# Substitutions in a nanobody against a DUF4258 protein

The target is a bacterial DUF4258 domain-containing protein: MNFIISAHAMQRSTERGIPREMIEEILSNPDKIIDDESGEDGQKVYQSLFTFSNEKTYLVQVFVNVSSEPLVVKTTYRTSKLNKYYES

The starting nanobody, numbered sequentially along its chain: QWQLVESGGGLVQAGGSLRLSCTASGFTVDDYDVGWYRQTAGNEREWVAFIMPGGDTNYADSVKGRFTISRDNAKNTVYLQMNSLKPEDTAVYYCATEKIGPGGDRDYWGQGTPVTVSS

Computed backbone of the complex, before any changes:
């Protein structure tokens, strides 16, 4: 499976302190993959929980267009609001 | 609908301080990532600082130790405290958020507040 990370997604990952290695791990071994229900066909959200160096657990979400070859990472997101984004 | 309104910009001497405010409507600032960006004429916008839901922050290297981003949830407002200002900090400052969800991502930007740092 080949993928690229868009310039936008790299910028967002830098702003949020999400290293490329973490994105690669999530794409290879996600906890969950969900559809973007109101998005275009082929939009998926790869989700995993990670504990960061501040000892807090965050949900890391990787937004992927899977209808292209290579796959495109569109954006990333990190949040401690697990009830809002992960458990529903 | 989502709106962001910046305020607090102005003219300040080098070494001085300003605090910028970004007041949101249509969404709660603790639910989404909010960032500050700046732009000089003829250049692309440059990321400055970022605050995440739950309060974690990050900064561009050029402003670390001088700028502090914070949030007041009761006022639905994000602040940028700018200390030890340099002429190189002269720019129009924007706050922005990214709505993430069904339909992909969408950026929302304020109209900007100009900051001039004189030597």
């Amino acid at each position: 499976m080949n993928f690229i990370i868009s310039a936008h997604a790299m910028q967002r990952s830098t702003e949020r302190g999400i290293p490329r290695e973490m994105i690669e791990e999530i794409l290879s071994n996600p906890d969950k993959i969900i559809d973007d229900e109101s998005g275009e066909d082929g939009q998926k959200v790869y989700q995993s929980l990670f504990t960061f160096s501040n000892e807090k657990t965050y949900l890391v979400q990787v937004f992927v267009n899977v209808s292209s070859e290579p796959l495109v990472v569109k954006t990333t997101y990190r949040t401690s609001k697990l009830n809002k984004y992960y458990e529903s | 609908q989502w709106q962001l309104v910046e305020s607090g910009g102005g003219l300040v001497q080098a070494g001085g301080s300003l605090r910028l405010s970004c007041t949101a409507s249509g969404f709660t600032v603790d639910d989404y990532d909010v960032g500050w960006y700046r732009q000089t004429a003829g250049n692309e916008r440059e990321w400055v600082a970022f605050i995440m839901p739950g309060g974690d922050t990050n900064y561009a290297d050029s402003v670390k130790g001088r700028f502090t981003i914070s949030r007041d949830n009761a006022k639905n407002t994000v602040y940028l405290q700018m200390n030890s200002l340099k002429p190189e900090d002269t720019a129009v400052y924007y706050c922005a958020t990214e709505k993430i969800g069904p339909g992909g991502d969408r950026d929302y930007w304020g109209q900007g507040t100009p900051v001039t740092v004189s030597s």

Every outcome here is a judgment drawn from predicted structures, so neither the contacts nor the binding have been measured.

## G54W

Q: What does G54W do in the binder's CDR2?

A: Predicted affinity decreases sharply. G54 only grazes target K56 and S80, and with tryptophan the model cannot place the binder reliably. Added bulk or lost flexibility may matter in this particular loop sequence. The starting design remains the parent.

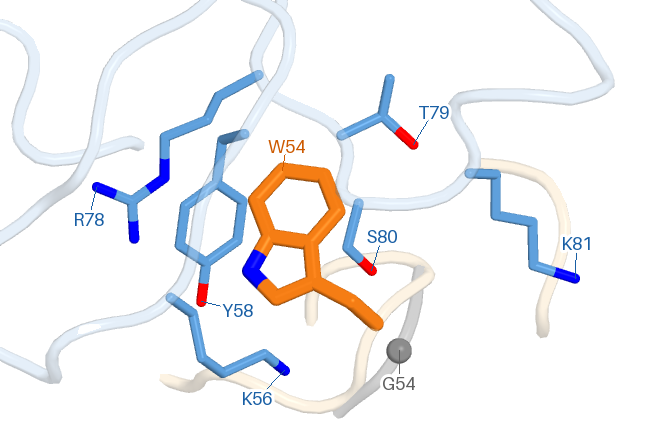
G54W laid onto the parent's pose near target K56, Y58 and S80, with the old side chain gray, the new one orange and target residues blue. Only one of the repeated predictions is pictured each time, with dashes for its possible hydrogen bonds; some don't hold up in repeat predictions, and the text doesn't count them.

## D33W+P102R+D107Q

Q: How does the binder fare with D33W+P102R+D107Q, spanning CDR1 and CDR3?

A: It is far less likely to bind, by the model. In the parent, D33 and D107 form salt bridges with target R16 and R12 respectively, while P102 rests against target S38. The variant has no dependable pose. Removing two acids that face arginines plausibly hurts, though no substitution is isolated.

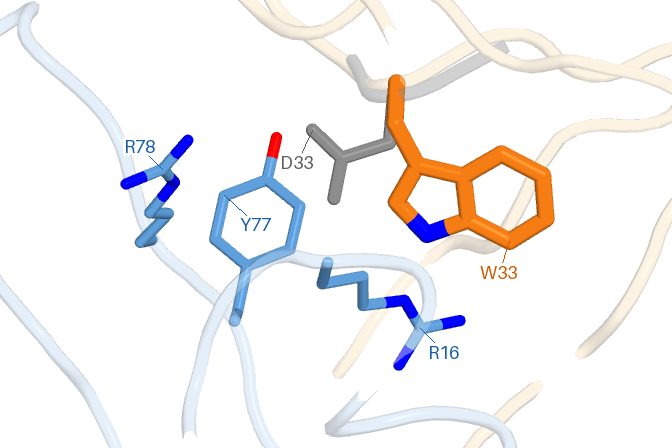
D33W beside target R16, Y77 and R78.

## D33E+G104M+D107E

Q: What about D33E+G104M+D107E, which lengthens both acids and replaces a CDR3 glycine?

A: Predicted affinity is much lower, and the binding mode is uncertain. The charges that paired with target R16 and R12 remain, so charge alone is not enough. Either the acids' longer reach or a methionine where G104 brushed target D36 could be responsible.

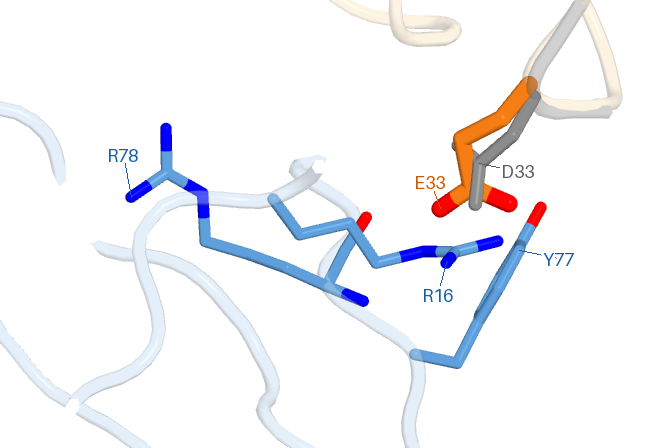
D33E laid onto the parent's pose, with target R16, Y77 and R78.

## G54S+N58Q

Q: What follows from G54S+N58Q in CDR2?

A: Predicted affinity decreases. The parent's G54 lies near target K56 and S80, and its N58 hydrogen-bonds to the backbone of target E15. Without a trustworthy pose for the variant, the contacts cannot tell which substitution matters.

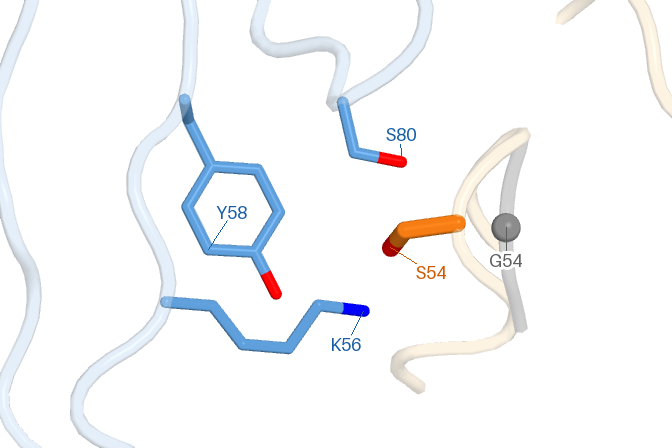
G54S laid onto the parent's pose, with target K56, Y58 and S80.

## G54I+D107E

Q: How does G54I+D107E compare with the parent?

A: The model makes it less likely to bind and settles on no clear pose. Isoleucine restricts a flexible CDR2 position, and glutamate lengthens the CDR3 acid paired with target R12, but their effects are not separated here.

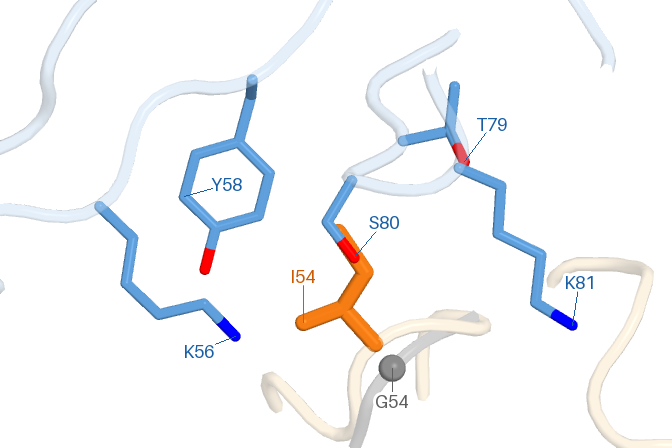
G54I laid onto the parent's pose, with target K56, Y58 and S80.

## E98R

Q: What happens when E98R reverses a charge in CDR3?

A: A large decrease in predicted affinity follows. E98 forms salt bridges with target R12 and R16 and hydrogen bonds with target H8 and T75. The variant cannot be placed with confidence, probably because those target arginines repel the new one.

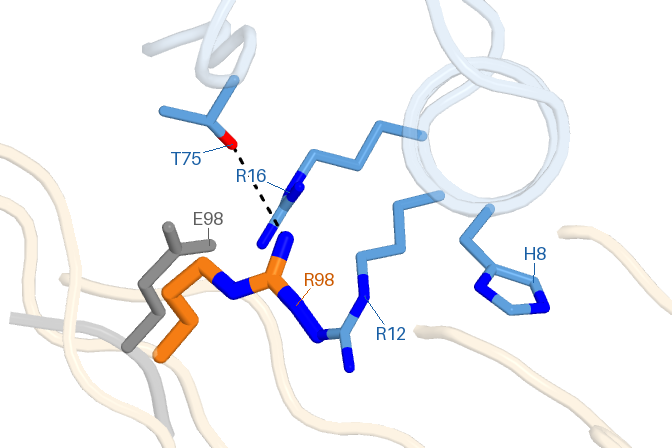
E98R among target H8, R12, R16 and T75.

## E98D+P102N

Q: What does E98D+P102N do in the same loop?

A: Predicted affinity is about the same, so the parent stays. D98 keeps the bonds to target H8, T75 and R16 and adds a backbone hydrogen bond to Y77, but only leans against R12. Binder position 102 trades target S38 for D36 and F63, and neighboring I100 shifts its contacts. Gains and losses appear to balance.

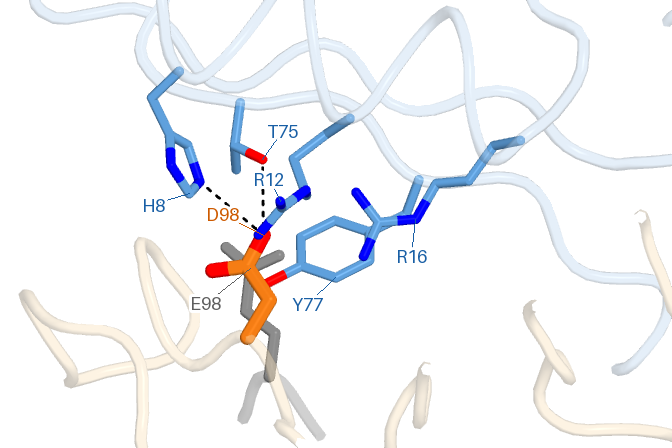
E98D with target H8, R12, R16, T75 and Y77.

## N58L

Q: What comes of N58L, a polar-to-hydrophobic substitution in CDR2?

A: The variant is about as likely to bind, by the model, and is not kept. Leucine cannot make the side-chain hydrogen bond to target E15's backbone, but it lies against target R16, which may compensate.

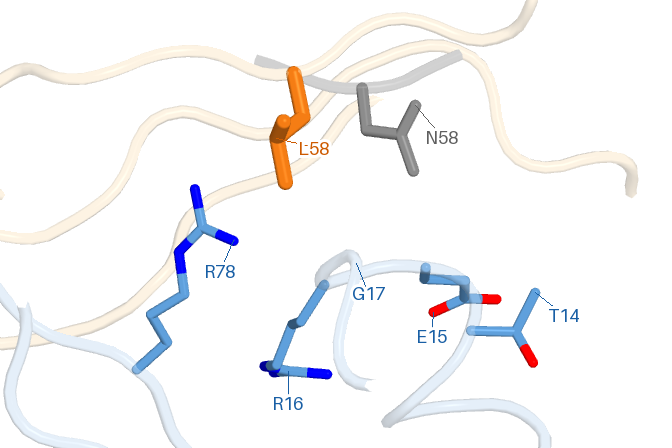
N58L near target T14, E15 and R16.

## D30E

Q: How does D30E in CDR1 affect the design?

A: Predicted affinity is essentially unchanged, and the parent keeps D30. The salt bridge with target K81 survives, although a backbone hydrogen bond to it goes. The flexible lysine seems to accommodate either acid.

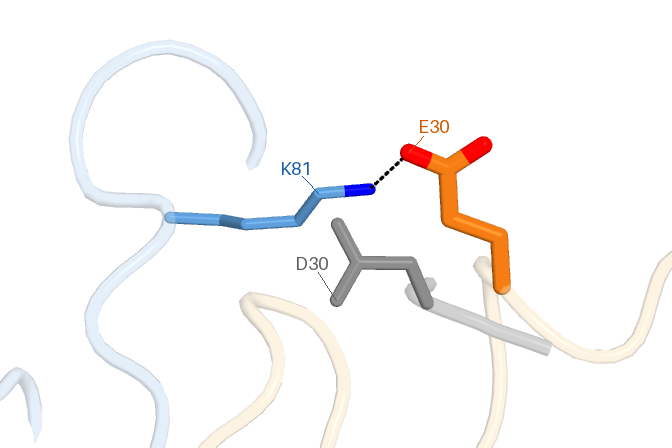
D30E facing target K81.

## F50T

Q: What is the effect of F50T in CDR2?

A: Predicted affinity increases, and this variant becomes the parent. F50 presses against target E15 and R16, whereas T50 hardly reaches E15. No new contact explains the gain; perhaps a small polar side chain suits this charged patch better than an aromatic ring.

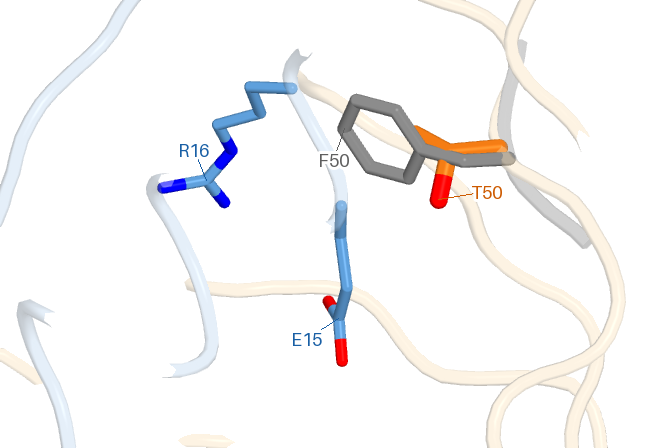
F50T beside target E15 and R16.

## I100H+P102N

Q: With T50 in place, what does I100H+P102N do in CDR3?

A: Predicted affinity is higher, and both substitutions carry forward. H100 sits against target F63 and Y77, as isoleucine did. N102 has no lasting target contact, but binder G101 gains a backbone-to-backbone hydrogen bond with target S38, which P102 used to touch. Removing proline may let the loop adjust, though neither substitution can take sole credit.

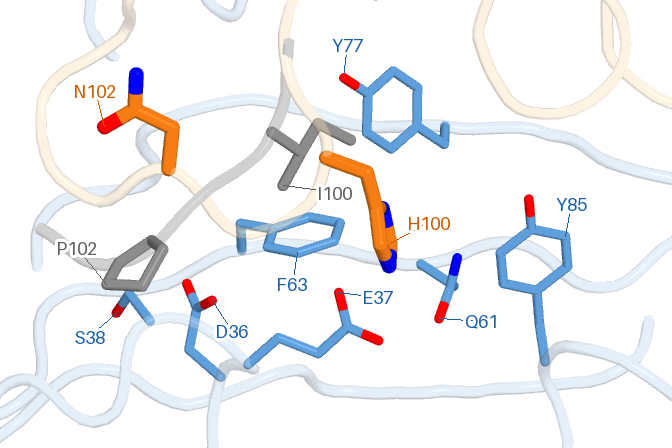
I100H+P102N with target S38, F63 and Y77.

## G54W+G103Y+D105F

Q: What results from adding aromatics to CDR2 and CDR3 with G54W+G103Y+D105F?

A: Predicted affinity is far lower. Where the glycines made only glancing contact, W54 meets target Y58 and R78, and Y103 meets target S38. F105 extends beyond target K74 to H8 and T75. However, binder D30 loses its salt bridge with target K81, and binder D33 and M52 lose packing against target Y77 and R78 respectively. The rings may disturb the wider fit.

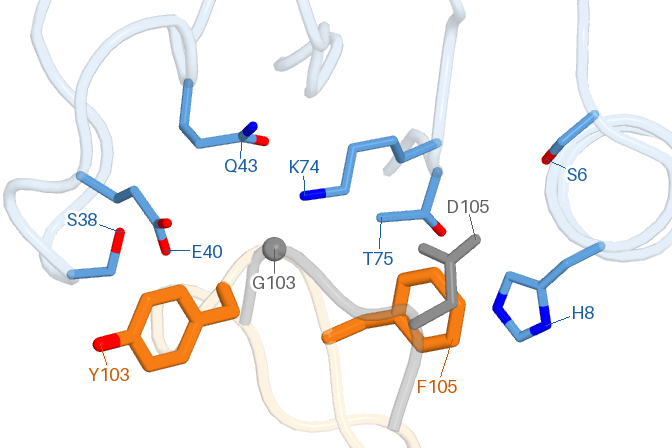
G103Y+D105F with target H8, S38, K74 and T75.

## T50Y+D56Q+N102Y

Q: How does T50Y+D56Q+N102Y fare?

A: By the model, it is much less likely to bind, and no reliable pose emerges. It returns a ring to binder position 50 near target E15, removes the charge by which D56 paired with target K56, and enlarges a CDR3 residue without a regular partner. Any of these could contribute.

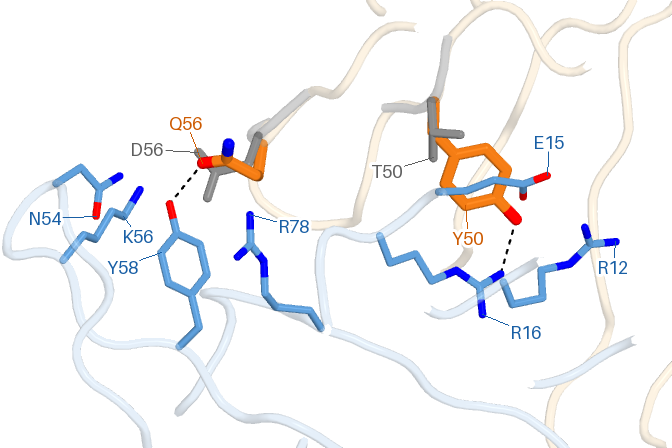
T50Y+D56Q with target E15, R16, K56 and Y58.

## G54W+D105F

Q: What about G54W+D105F, leaving G103 in place?

A: Predicted affinity decreases relative to the parent. W54 again meets target Y58 and R78, now hydrogen-bonding to Y58, and F105 covers target H8, K74 and T75. The same contacts of binder D30, D33 and M52 disappear. The loss is milder than with G103Y included, suggesting that tyrosine adds a cost in that combination.

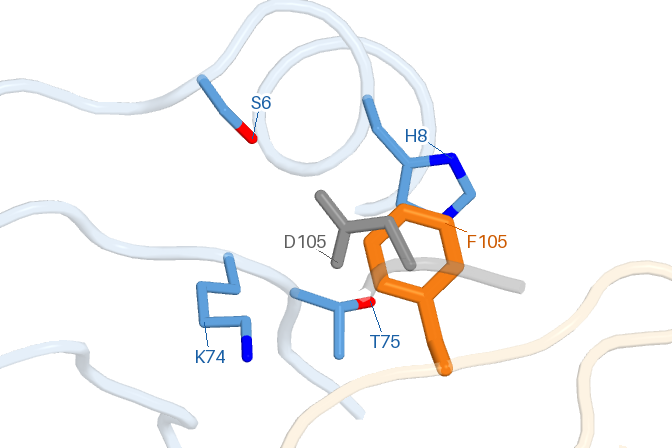
D105F with target H8, K74 and T75.

## P53D+G54W+H100I

Q: What happens with P53D+G54W+H100I, which alters CDR2 and restores isoleucine in CDR3?

A: The variant is more likely to bind, by the model, and becomes the parent. P53 touched target T79 and K81; D53 contacts both and adds hydrogen bonding to S80. W54 hydrogen-bonds to target Y58 and lies along R78, T79 and S80. I100 retains packing against target F63 and Y77 and adds a backbone hydrogen bond to Y85. Binder D30's salt bridge and some packing against target R16 are lost.

Since earlier W54 variants all fared worse, replacing the adjacent proline may help tryptophan fit, but the three substitutions are tested together.

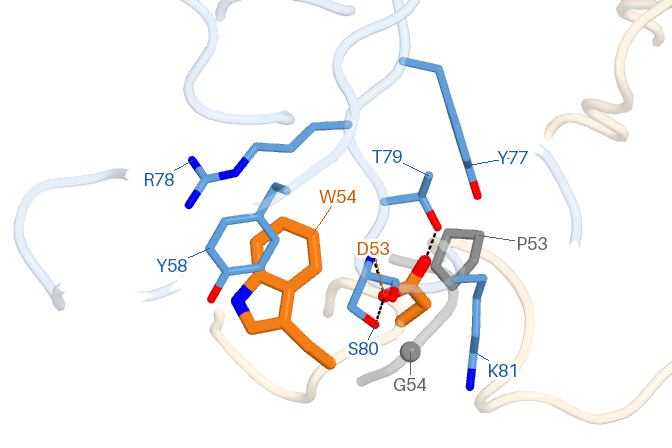
P53D+G54W with target Y58, R78, T79, S80 and K81.

## G103Y+D107E

Q: What does G103Y+D107E do in this parent's CDR3?

A: Predicted affinity holds roughly steady, and the parent is retained. G103 skims the target's D36–S38 loop, while Y103 finds no consistent partner. E107 preserves the salt bridge with target R12, so either acid seems acceptable here.

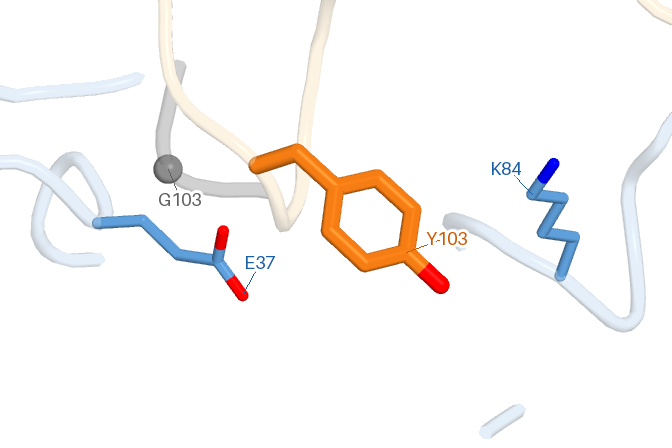
G103Y near target E37 and K84, with the parent laid onto the variant's pose.

## F50T+P53D+G54W+P102N

The best design overall is: QWQLVESGGGLVQAGGSLRLSCTASGFTVDDYDVGWYRQTAGNEREWVATIMDWGDTNYADSVKGRFTISRDNAKNTVYLQMNSLKPEDTAVYYCATEKIGNGGDRDYWGQGTPVTVSS

Its predicted affinity is far higher than the starting design's, and its modelled interface is moderately confident.

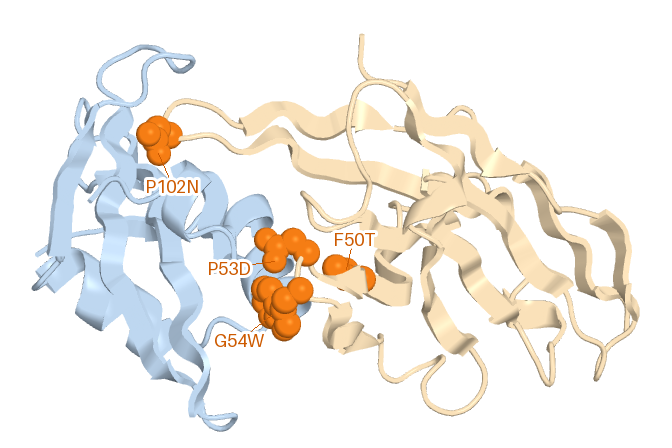
The whole final complex, with the target pale blue, the binder pale orange and side chains that differ from the start as orange spheres.

## What this target wants from a binder

The predictions favor acids facing the target's basic residues. Binder E98 bridges target R12 and R16, supported by binder D33 at R16, D107 at R12 and D31 at K81. Either acid appears tolerable at binder positions 30, 98 and 107.

Around these charges, the favored design sets framework Y37 and W47 against target E15, and I100 against target F63 and Y77, where histidine also fits. The predictions prefer threonine to phenylalanine at binder position 50. They also favor hydrogen-bonding D53 with aromatic W54 along target R78–K81, and N102 in CDR3, although these gains come only from combinations.

They argue against a positive charge at binder position 98, combinations that remove interface acids, and enlarging position 54 while P53 remains. Extra aromatics in CDR3 bring no predicted gain in the variants tried, even when they add contacts.